# Swapping side chains on a minibinder for the cyclin-dependent kinases regulatory subunit

The target, a eukaryotic cyclin-dependent kinases regulatory subunit: MSARQIYYSDKYFDEDFEYRHVMLPKDIAKMVPKNHLMSEAEWRSIGVQQSHGWIHYMKHEPEPHILLFRRKVTGQ

The starting design, a helical minibinder of 90 residues: SKEIQRAFRDNMLSIIKEAVRRGESEEALDFGKALIAYFEDVLVESPPGDRAKKFRELMERHADKIREKFSPEIAEKVAAAQQKALEALQ

Co-folded model of the target and the binder:
Amino acid sequence: MSARQIYYSDKYFDEDFEYRHVMLPKDIAKMVPKNHLMSEAEWRSIGVQQSHGWIHYMKHEPEPHILLFRRKVTGQ
Amino acid sequence: SKEIQRAFRDNMLSIIKEAVRRGESEEALDFGKALIAYFEDVLVESPPGDRAKKFRELMERHADKIREKFSPEIAEKVAAAQQKALEALQ
């Protein structure tokens, strides 16, 4: 049975940040480190594809296949 | 459906805003955002006929952590938002 694809949520916001969550297939979720939040290079290495600036900001619990990202609201 | 997803998300964001005003810990606020993601996971991963059952299981799995992480008043609001979403799925 093939692994499901990585799912990317729509974005949601508060005053300071935009947020997104990413849901991993179980095979990919096993590659998520348990003892630190991933750098951009690390989450790209497991297959997450999104624009620059997203920060993996929340500890991995209790749903290890769900990654929580935020970045500052960009002003132009 | 997207309407149920948006309703739960908006309810949770409103609860998180109130939790900020009450001085809840940053860990509690982050867990509140995770609950939004967990609900969407049920919607994405479950066929329509299974969603209520799967969400009830999720609610049961996290009930103790919700009571641990949030003050009693905020935890009650979170539980009410989850129950409303559950009823919408049925």

The site lies across the target's strands, which present Y19, H21, M23, I66, L68 and R70. The surrounding target loops add aromatic and nonpolar side chains, including Y7, Y12, Y57, M58 and P62, and acidic ones, including D10, D14, D16, E61 and E63.

Nothing here has been assayed: all structures and all effects on binding are a model's predictions. Each variant carries one or more swaps in the binder and is compared with the template, meaning the best design so far. The first template is the starting design, which the model cannot place on the target with confidence.

## Y38R+V44E

What happens when a tyrosine and a valine on binder helix 2 both become charged?

Result: The predicted effect of Y38R+V44E is negative. Neither template nor variant has a reliable pose, so contacts cannot explain it. Losing nonpolar surface may matter, but the swaps cannot be judged separately.

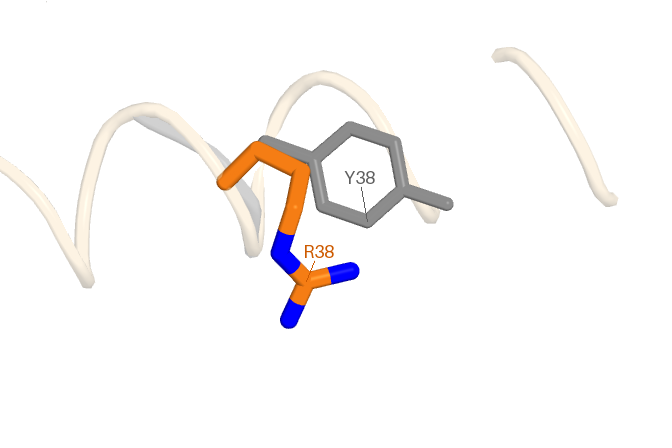
Y38R with the old binder laid onto the new pose, the old side chain gray and the new one orange; target residues, blue in close-ups, are too distant to be drawn here. In every panel, a dashed line is a polar contact in that particular model; the text follows the consensus of the predictions, so the two can differ.

## A37T

How does threonine fare in place of a small alanine on helix 2?

Result: A37T has a negative predicted effect. Threonine adds a hydroxyl and a branch next to the backbone, which helices generally accept less readily than alanine. Extra bulk is a possible cause, though the placement is uncertain before and after.

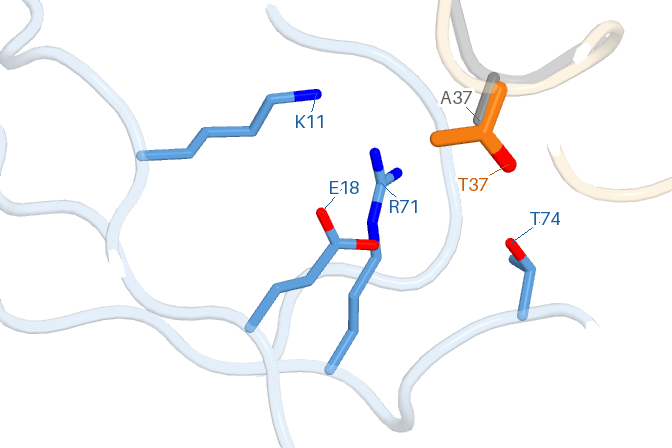
A37T with target K11, E18, R71 and T74, the old binder overlaid on the new pose.

## D30F

What if an aspartate on helix 2 gives way to an aromatic ring?

Result: For D30F the predicted effect is neutral, and the swap is not kept. Trading a negative charge for a large nonpolar group is a big chemical change, yet the binder still finds no definite position.

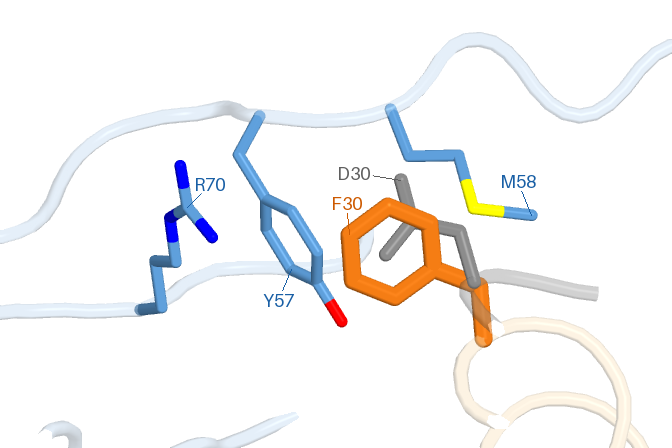
D30F with target Y57, M58 and R70.

## A34M

Does a longer nonpolar side chain at position 34 of helix 2 make a difference?

Result: The prediction for A34M is essentially unchanged. The template offers no dependable contacts to compare, while the new methionine rests against target H60, I66 and L68. A flexible, oily side chain suits that patch chemically, but the contacts bring no overall advantage, and the template stays.

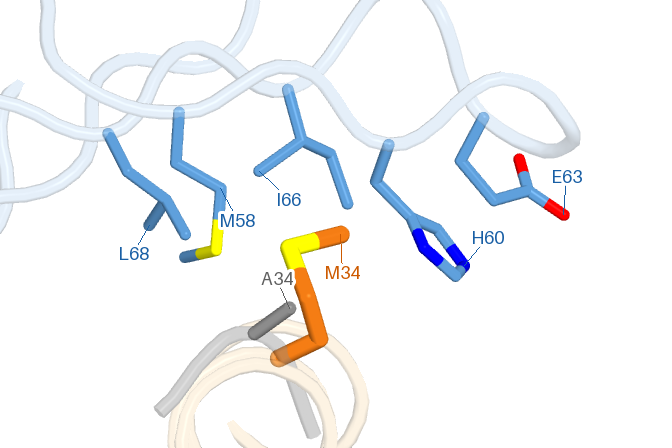
A34M among target M58, H60, E63, I66 and L68.

## A37L+R61K

What comes of pairing a leucine on helix 2 with an arginine-to-lysine swap on helix 3?

Result: Together, A37L+R61K have a negative predicted effect, and the pose remains unresolved. Leucine is comfortable in helices, so if this variant shares a problem with A37T, size at position 37 is the likelier one. R61K could also contribute.

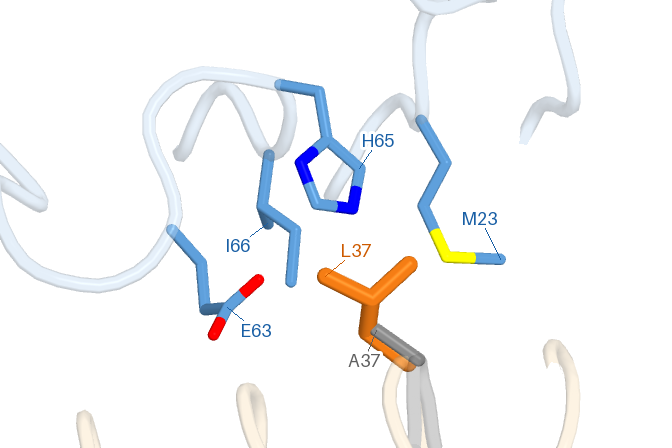
A37L with target M23, E63, H65 and I66, the old binder superposed on the new pose.

## E40R

How does the design respond to reversing a charge on helix 2?

Result: The predicted effect of E40R is negative. As a lone swap, it suggests that position 40 prefers glutamate to a longer, positive side chain. Without a trustworthy pose for either design, the comparison cannot identify a target partner.

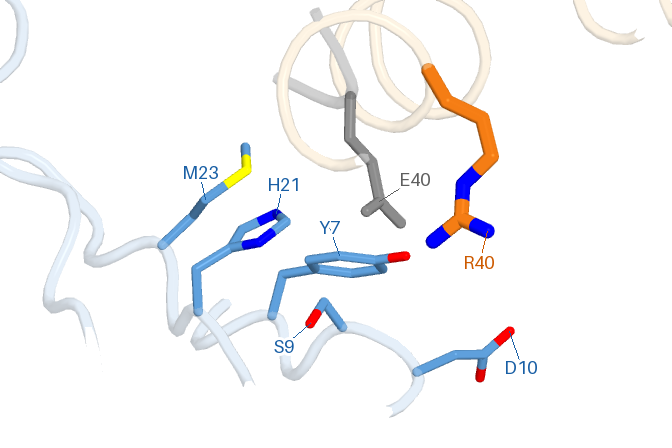
E40R with target Y7, S9, D10, H21 and M23.

## D30V+R61G

What follows from removing an acid on helix 2 and a base on helix 3?

Result: D30V+R61G comes out neutral in the prediction and is not carried forward. The binder's placement is still in doubt. Taken with D30F, this suggests that position 30 is tolerant, although opposing effects of the paired swaps could be cancelling.

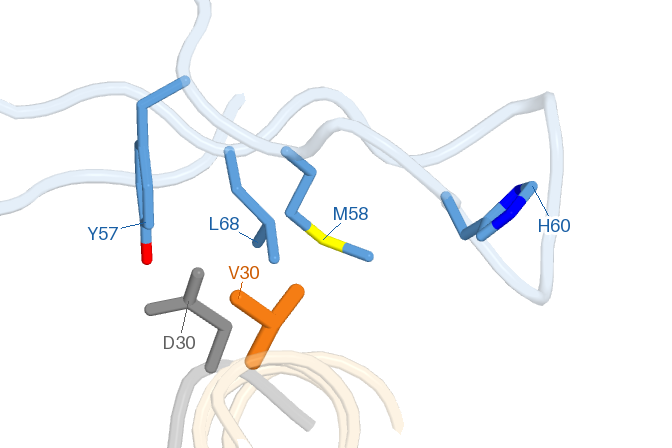
D30V with target Y57, M58, H60 and L68.

## R9V+Y38E

What if helix 1 trades an arginine for valine while helix 2 trades its tyrosine for glutamate?

Result: R9V+Y38E gives a negative predicted effect, with no reliable contacts to account for it. Either sign of charge at position 38 has now accompanied a setback, but always alongside another swap.

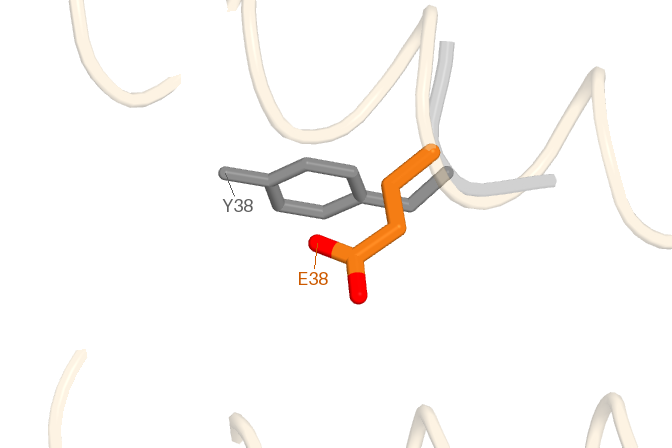
Y38E with the old binder laid onto the new pose and no target residue near enough to draw.

## D30F+E40K

How does phenylalanine at position 30 combine with lysine at position 40, further along helix 2?

Result: The effect predicted for D30F+E40K is negative. Neither design is placed convincingly, but earlier variants help. D30F alone is neutral and E40R alone is negative, so the charge reversal at position 40 is the likelier cause.

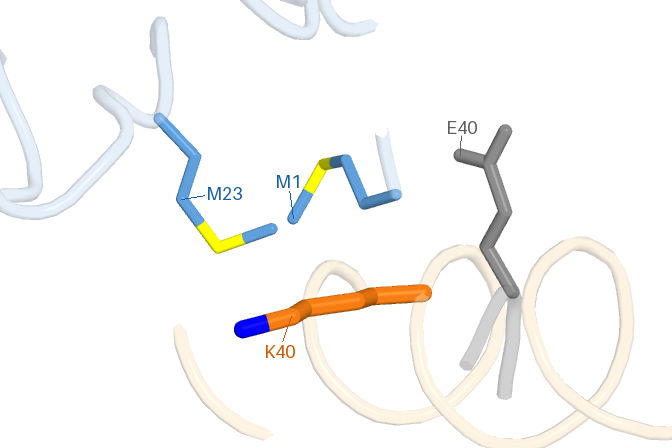
E40K with target M1 and M23, the old binder overlaid on the new pose.

## Y38N

What does a small, uncharged polar residue do in place of the helix 2 tyrosine?

Result: On its own, Y38N has a negative predicted effect. The pose stays uncertain, but with no second swap or new charge involved, the outcome suggests that the large aromatic side chain itself is useful.

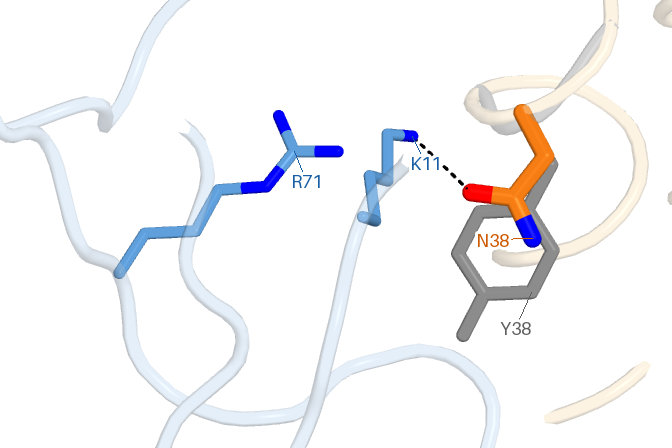
Y38N with target K11 and R71, the old binder superposed on the new pose.

## V20K

What happens when a valine on helix 1 becomes lysine?

Result: The predicted effect of V20K is strongly positive, and this variant becomes the template. The binder now takes a definite position, in which K20 forms a salt bridge with target D16.

Valine is short and has no charge to offer. Lysine carries a positive charge on a long, flexible arm, a good match for the acidic target loop containing D14, E15 and D16. That pairing plausibly helps fix the binder's orientation, and lysine's greater ease in a helix may help too.

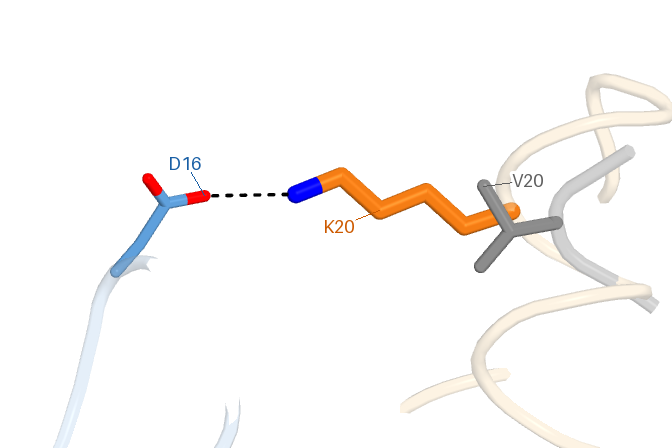
V20K with target D16.

## F31W+K65N

With K20 in place, what comes of a larger ring on helix 2 and an asparagine on helix 3?

Result: F31W+K65N has no appreciable predicted effect, so the template stands. Binder F31 only grazes target M58 and E61, whereas W31 lies against target M58 and H60. Binder H62 also comes to rest on target P62.

Meanwhile, the salt bridge from binder K65 to target E61 disappears, and N65 finds no lasting partner. The added packing may offset the lost charge pair, or neither may matter much.

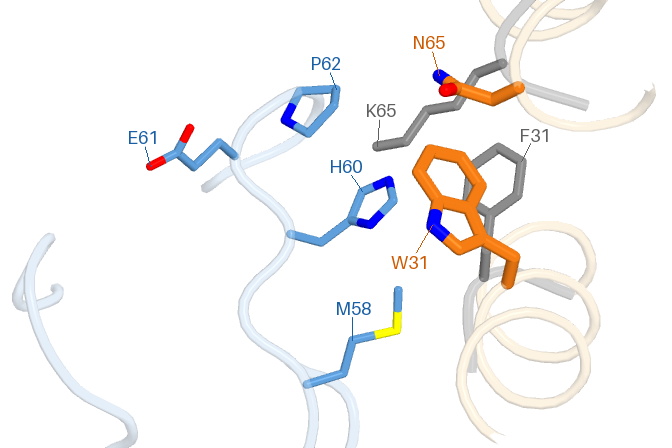
F31W+K65N with target M58, H60, E61 and P62.

## D30I+K33R

How do isoleucine and arginine fare about a turn apart on helix 2?

Result: D30I+K33R has a positive predicted effect, and both swaps enter the template. Binder I30 touches target Y57 and M58, just as the aspartate does. At position 33, lysine packs against target Y19 and hydrogen bonds to it; arginine keeps the packing but bonds to target Y57 instead.

Arginine's broad, flat end can lie against one aromatic ring while donating a hydrogen bond to a neighbour. That may outweigh its closeness to the like charge of target R70, though this variant does not isolate either swap.

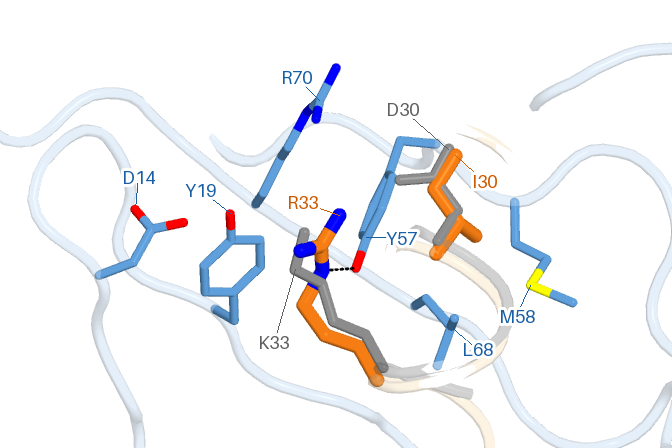
D30I+K33R with target D14, Y19, Y57, M58, L68 and R70.

## Y38R+K65W

What if helix 2 exchanges a ring for a positive charge while helix 3 does the opposite?

Result: For Y38R+K65W the predicted effect is strongly negative. In the template, binder Y38 nestles against target P62, E63 and I66. R38 instead meets target H21 and I66 and forms a salt bridge with target E63. Binder W65 leans on target E61 and P62, where K65 only brushes the proline.

Locally this looks attractive, but the whole binder shifts. Its F31 gains target H60 and P62, and its A34 gains target L68, while on helix 1, R9 and L13 leave target Y12 and K20 loses target D16. The new contacts apparently cannot repay what helix 1 gives up.

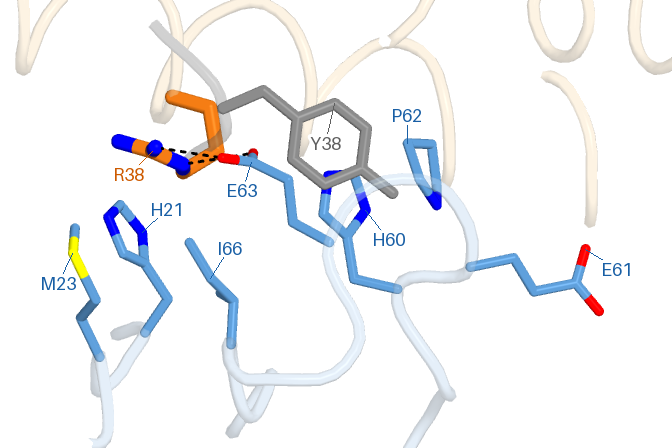
Y38R with target H21, M23, H60, E61, P62, E63 and I66.

## Y38I

Can a branched nonpolar side chain stand in for that tyrosine?

Result: The predicted effect of Y38I is negative. Isoleucine keeps contact with target E63 and picks up target H60, but loses the tyrosine's hold on target P62 and I66. Binder A37 now touches target I66, evidently without making up the difference. Since asparagine also falls short, the ring's reach and shape seem to matter more than polarity alone.

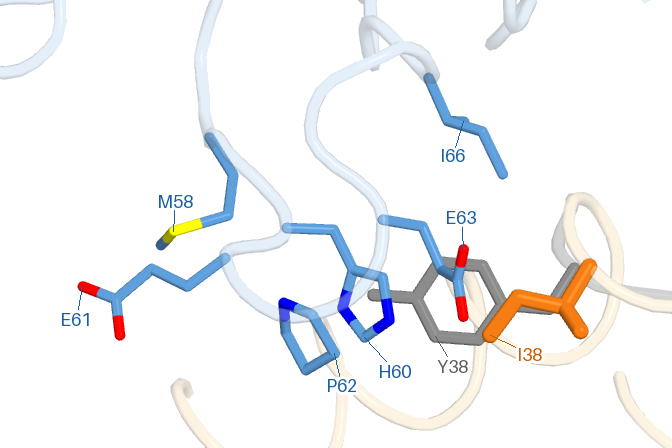
Y38I with target M58, H60, E61, P62, E63 and I66.

## R33K+E45L

What follows from restoring lysine at position 33 and placing leucine further along helix 2?

Result: A large negative effect is predicted for R33K+E45L. Binder K33 still lies on target Y19 and forms a salt bridge with target D14, but arginine's hydrogen bond to target Y57 is gone. L45 reaches target Y7 and M23, whereas E45 has no persistent contact.

Nearby packing suffers: binder E40 loses it with target Y7, binder D41 with target H65, and binder V44 with target M23. The leucine may compete for surface that its neighbours already use, although its share of the loss cannot be separated from that of R33K.

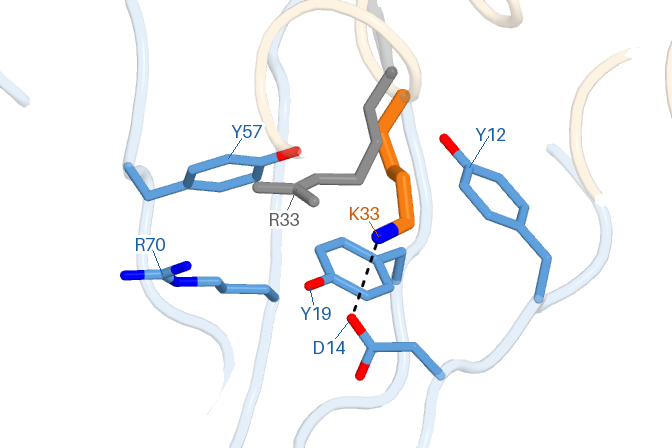
R33K with target Y12, D14, Y19, Y57 and R70.

## I30D+K65H

How does the design respond when aspartate returns to helix 2 and histidine enters helix 3?

Result: The predicted effect of I30D+K65H is positive, making this the new template. Binder D30 keeps contact with target Y57 but gives up target M58, which binder F31 now covers. Binder H65 makes no sustained contact, where K65 lightly touches target P62, and binder E26 loses a salt bridge with target R70.

These contacts do not clearly explain the gain. They leave the credit unassigned, but isoleucine at position 30 is evidently dispensable, which hints that arginine matters more in D30I+K33R.

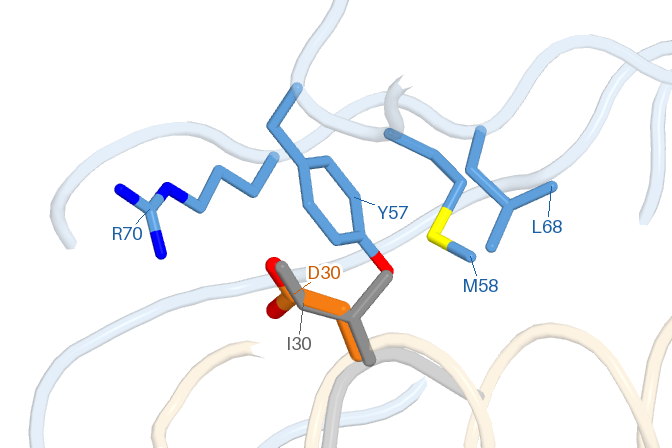
I30D with target Y57, M58, L68 and R70.

## E40L+D41E

What happens to adjacent acids on helix 2 when one turns nonpolar and the other grows by a carbon?

Result: E40L+D41E is strongly negative in its predicted effect. In the template, binder E40 hydrogen bonds to target Y7 and H21 and lies against target Y7 and M23. Binder D41 fits among target M23, H65 and I66, hydrogen bonding to that histidine. After the swaps, the model can no longer place the binder reliably.

Leucine's side chain cannot make the glutamate's hydrogen bonds, and a longer acid at position 41 may overshoot its partner. Either could be responsible, though a need for a hydrogen bond acceptor at position 40 also fits the variants carrying E40R and E40K.

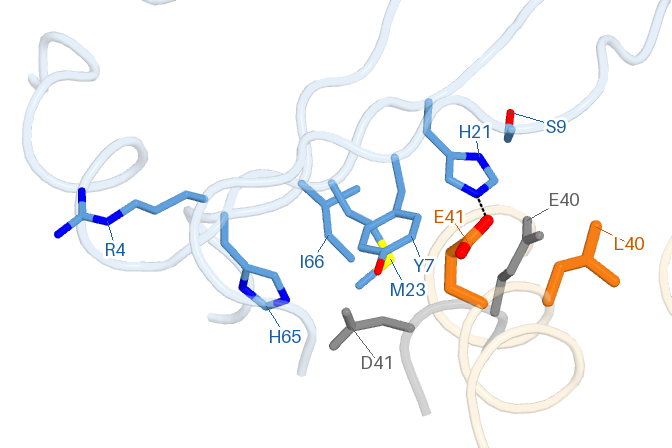
E40L+D41E with target R4, Y7, S9, H21, M23, H65 and I66.

## R33P+Y38S

What do proline and serine do in place of two large residues on helix 2?

Result: The prediction for R33P+Y38S is a large negative effect. In the template, binder R33 lies against target Y12 and Y19 and hydrogen bonds to target Y57, while binder Y38 rests on target E63 and I66. Neither replacement keeps a steady contact.

The binder also moves, separating its F31 from target M58 and breaking the salt bridge from its R61 to target E63. Both new side chains probably lack the necessary reach, and proline may distort the helix as well.

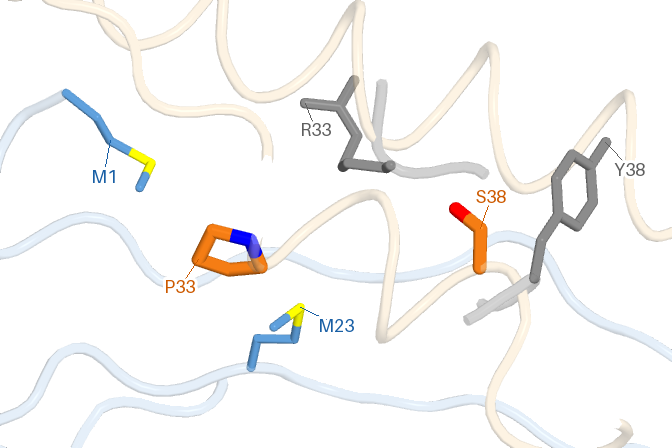
R33P+Y38S with target M1 and M23, the old binder laid onto the new pose.

## V20K+K33R+K65H

The best design overall is the template reached with I30D+K65H: SKEIQRAFRDNMLSIIKEAKRRGESEEALDFGRALIAYFEDVLVESPPGDRAKKFRELMERHADHIREKFSPEIAEKVAAAQQKALEALQ

Because position 30 has returned to aspartate, it differs from the start by V20K+K33R+K65H. It ranks far above the starting design in the predictions, and its interface is modelled with confidence.

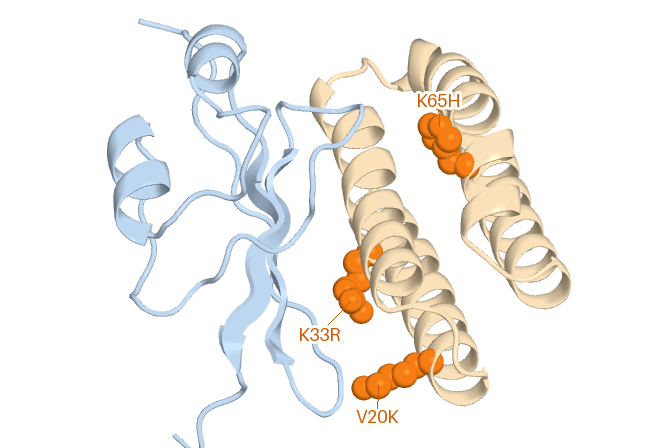
The whole final complex, with the target pale blue, the binder pale orange and the side chains that differ from the start as orange spheres.

## What does this target want from a binder?

The predictions favor a helix laid across the target's strands, supported by positive side chains that reach its acidic loops. The clearest case is lysine at binder position 20, paired with target D16. Binder K2 and R61 likewise pair with target D10 and E63, and binder R9 and L13 cover target Y12, though no variant tests these four alone.

Helix 2 carries most of the interface. There the predictions favor arginine at 33 among target Y12, Y19 and Y57, a small alanine at 37 against target H21, and tyrosine at 38 against target E63 and I66. They also favor keeping glutamate at 40 to hydrogen bond with target Y7 and H21, aspartate at 41 for target H65, and valine at 44 against target Y7 and M23. Single swaps support the choices at 37, 38 and 40, while the others rest on paired swaps. Binder positions 30, 31, 34 and 65 appear more forgiving.

The predictions disfavor replacing the ring at binder position 38, enlarging 37, or putting a positive charge at 40. With less certainty about the individual swaps, they also argue against proline at 33, a longer acid at 41, and leucine at 40 or 45. A new local contact is not enough to earn a better prediction, particularly when it comes at the expense of the contacts that helices 1 and 2 already make.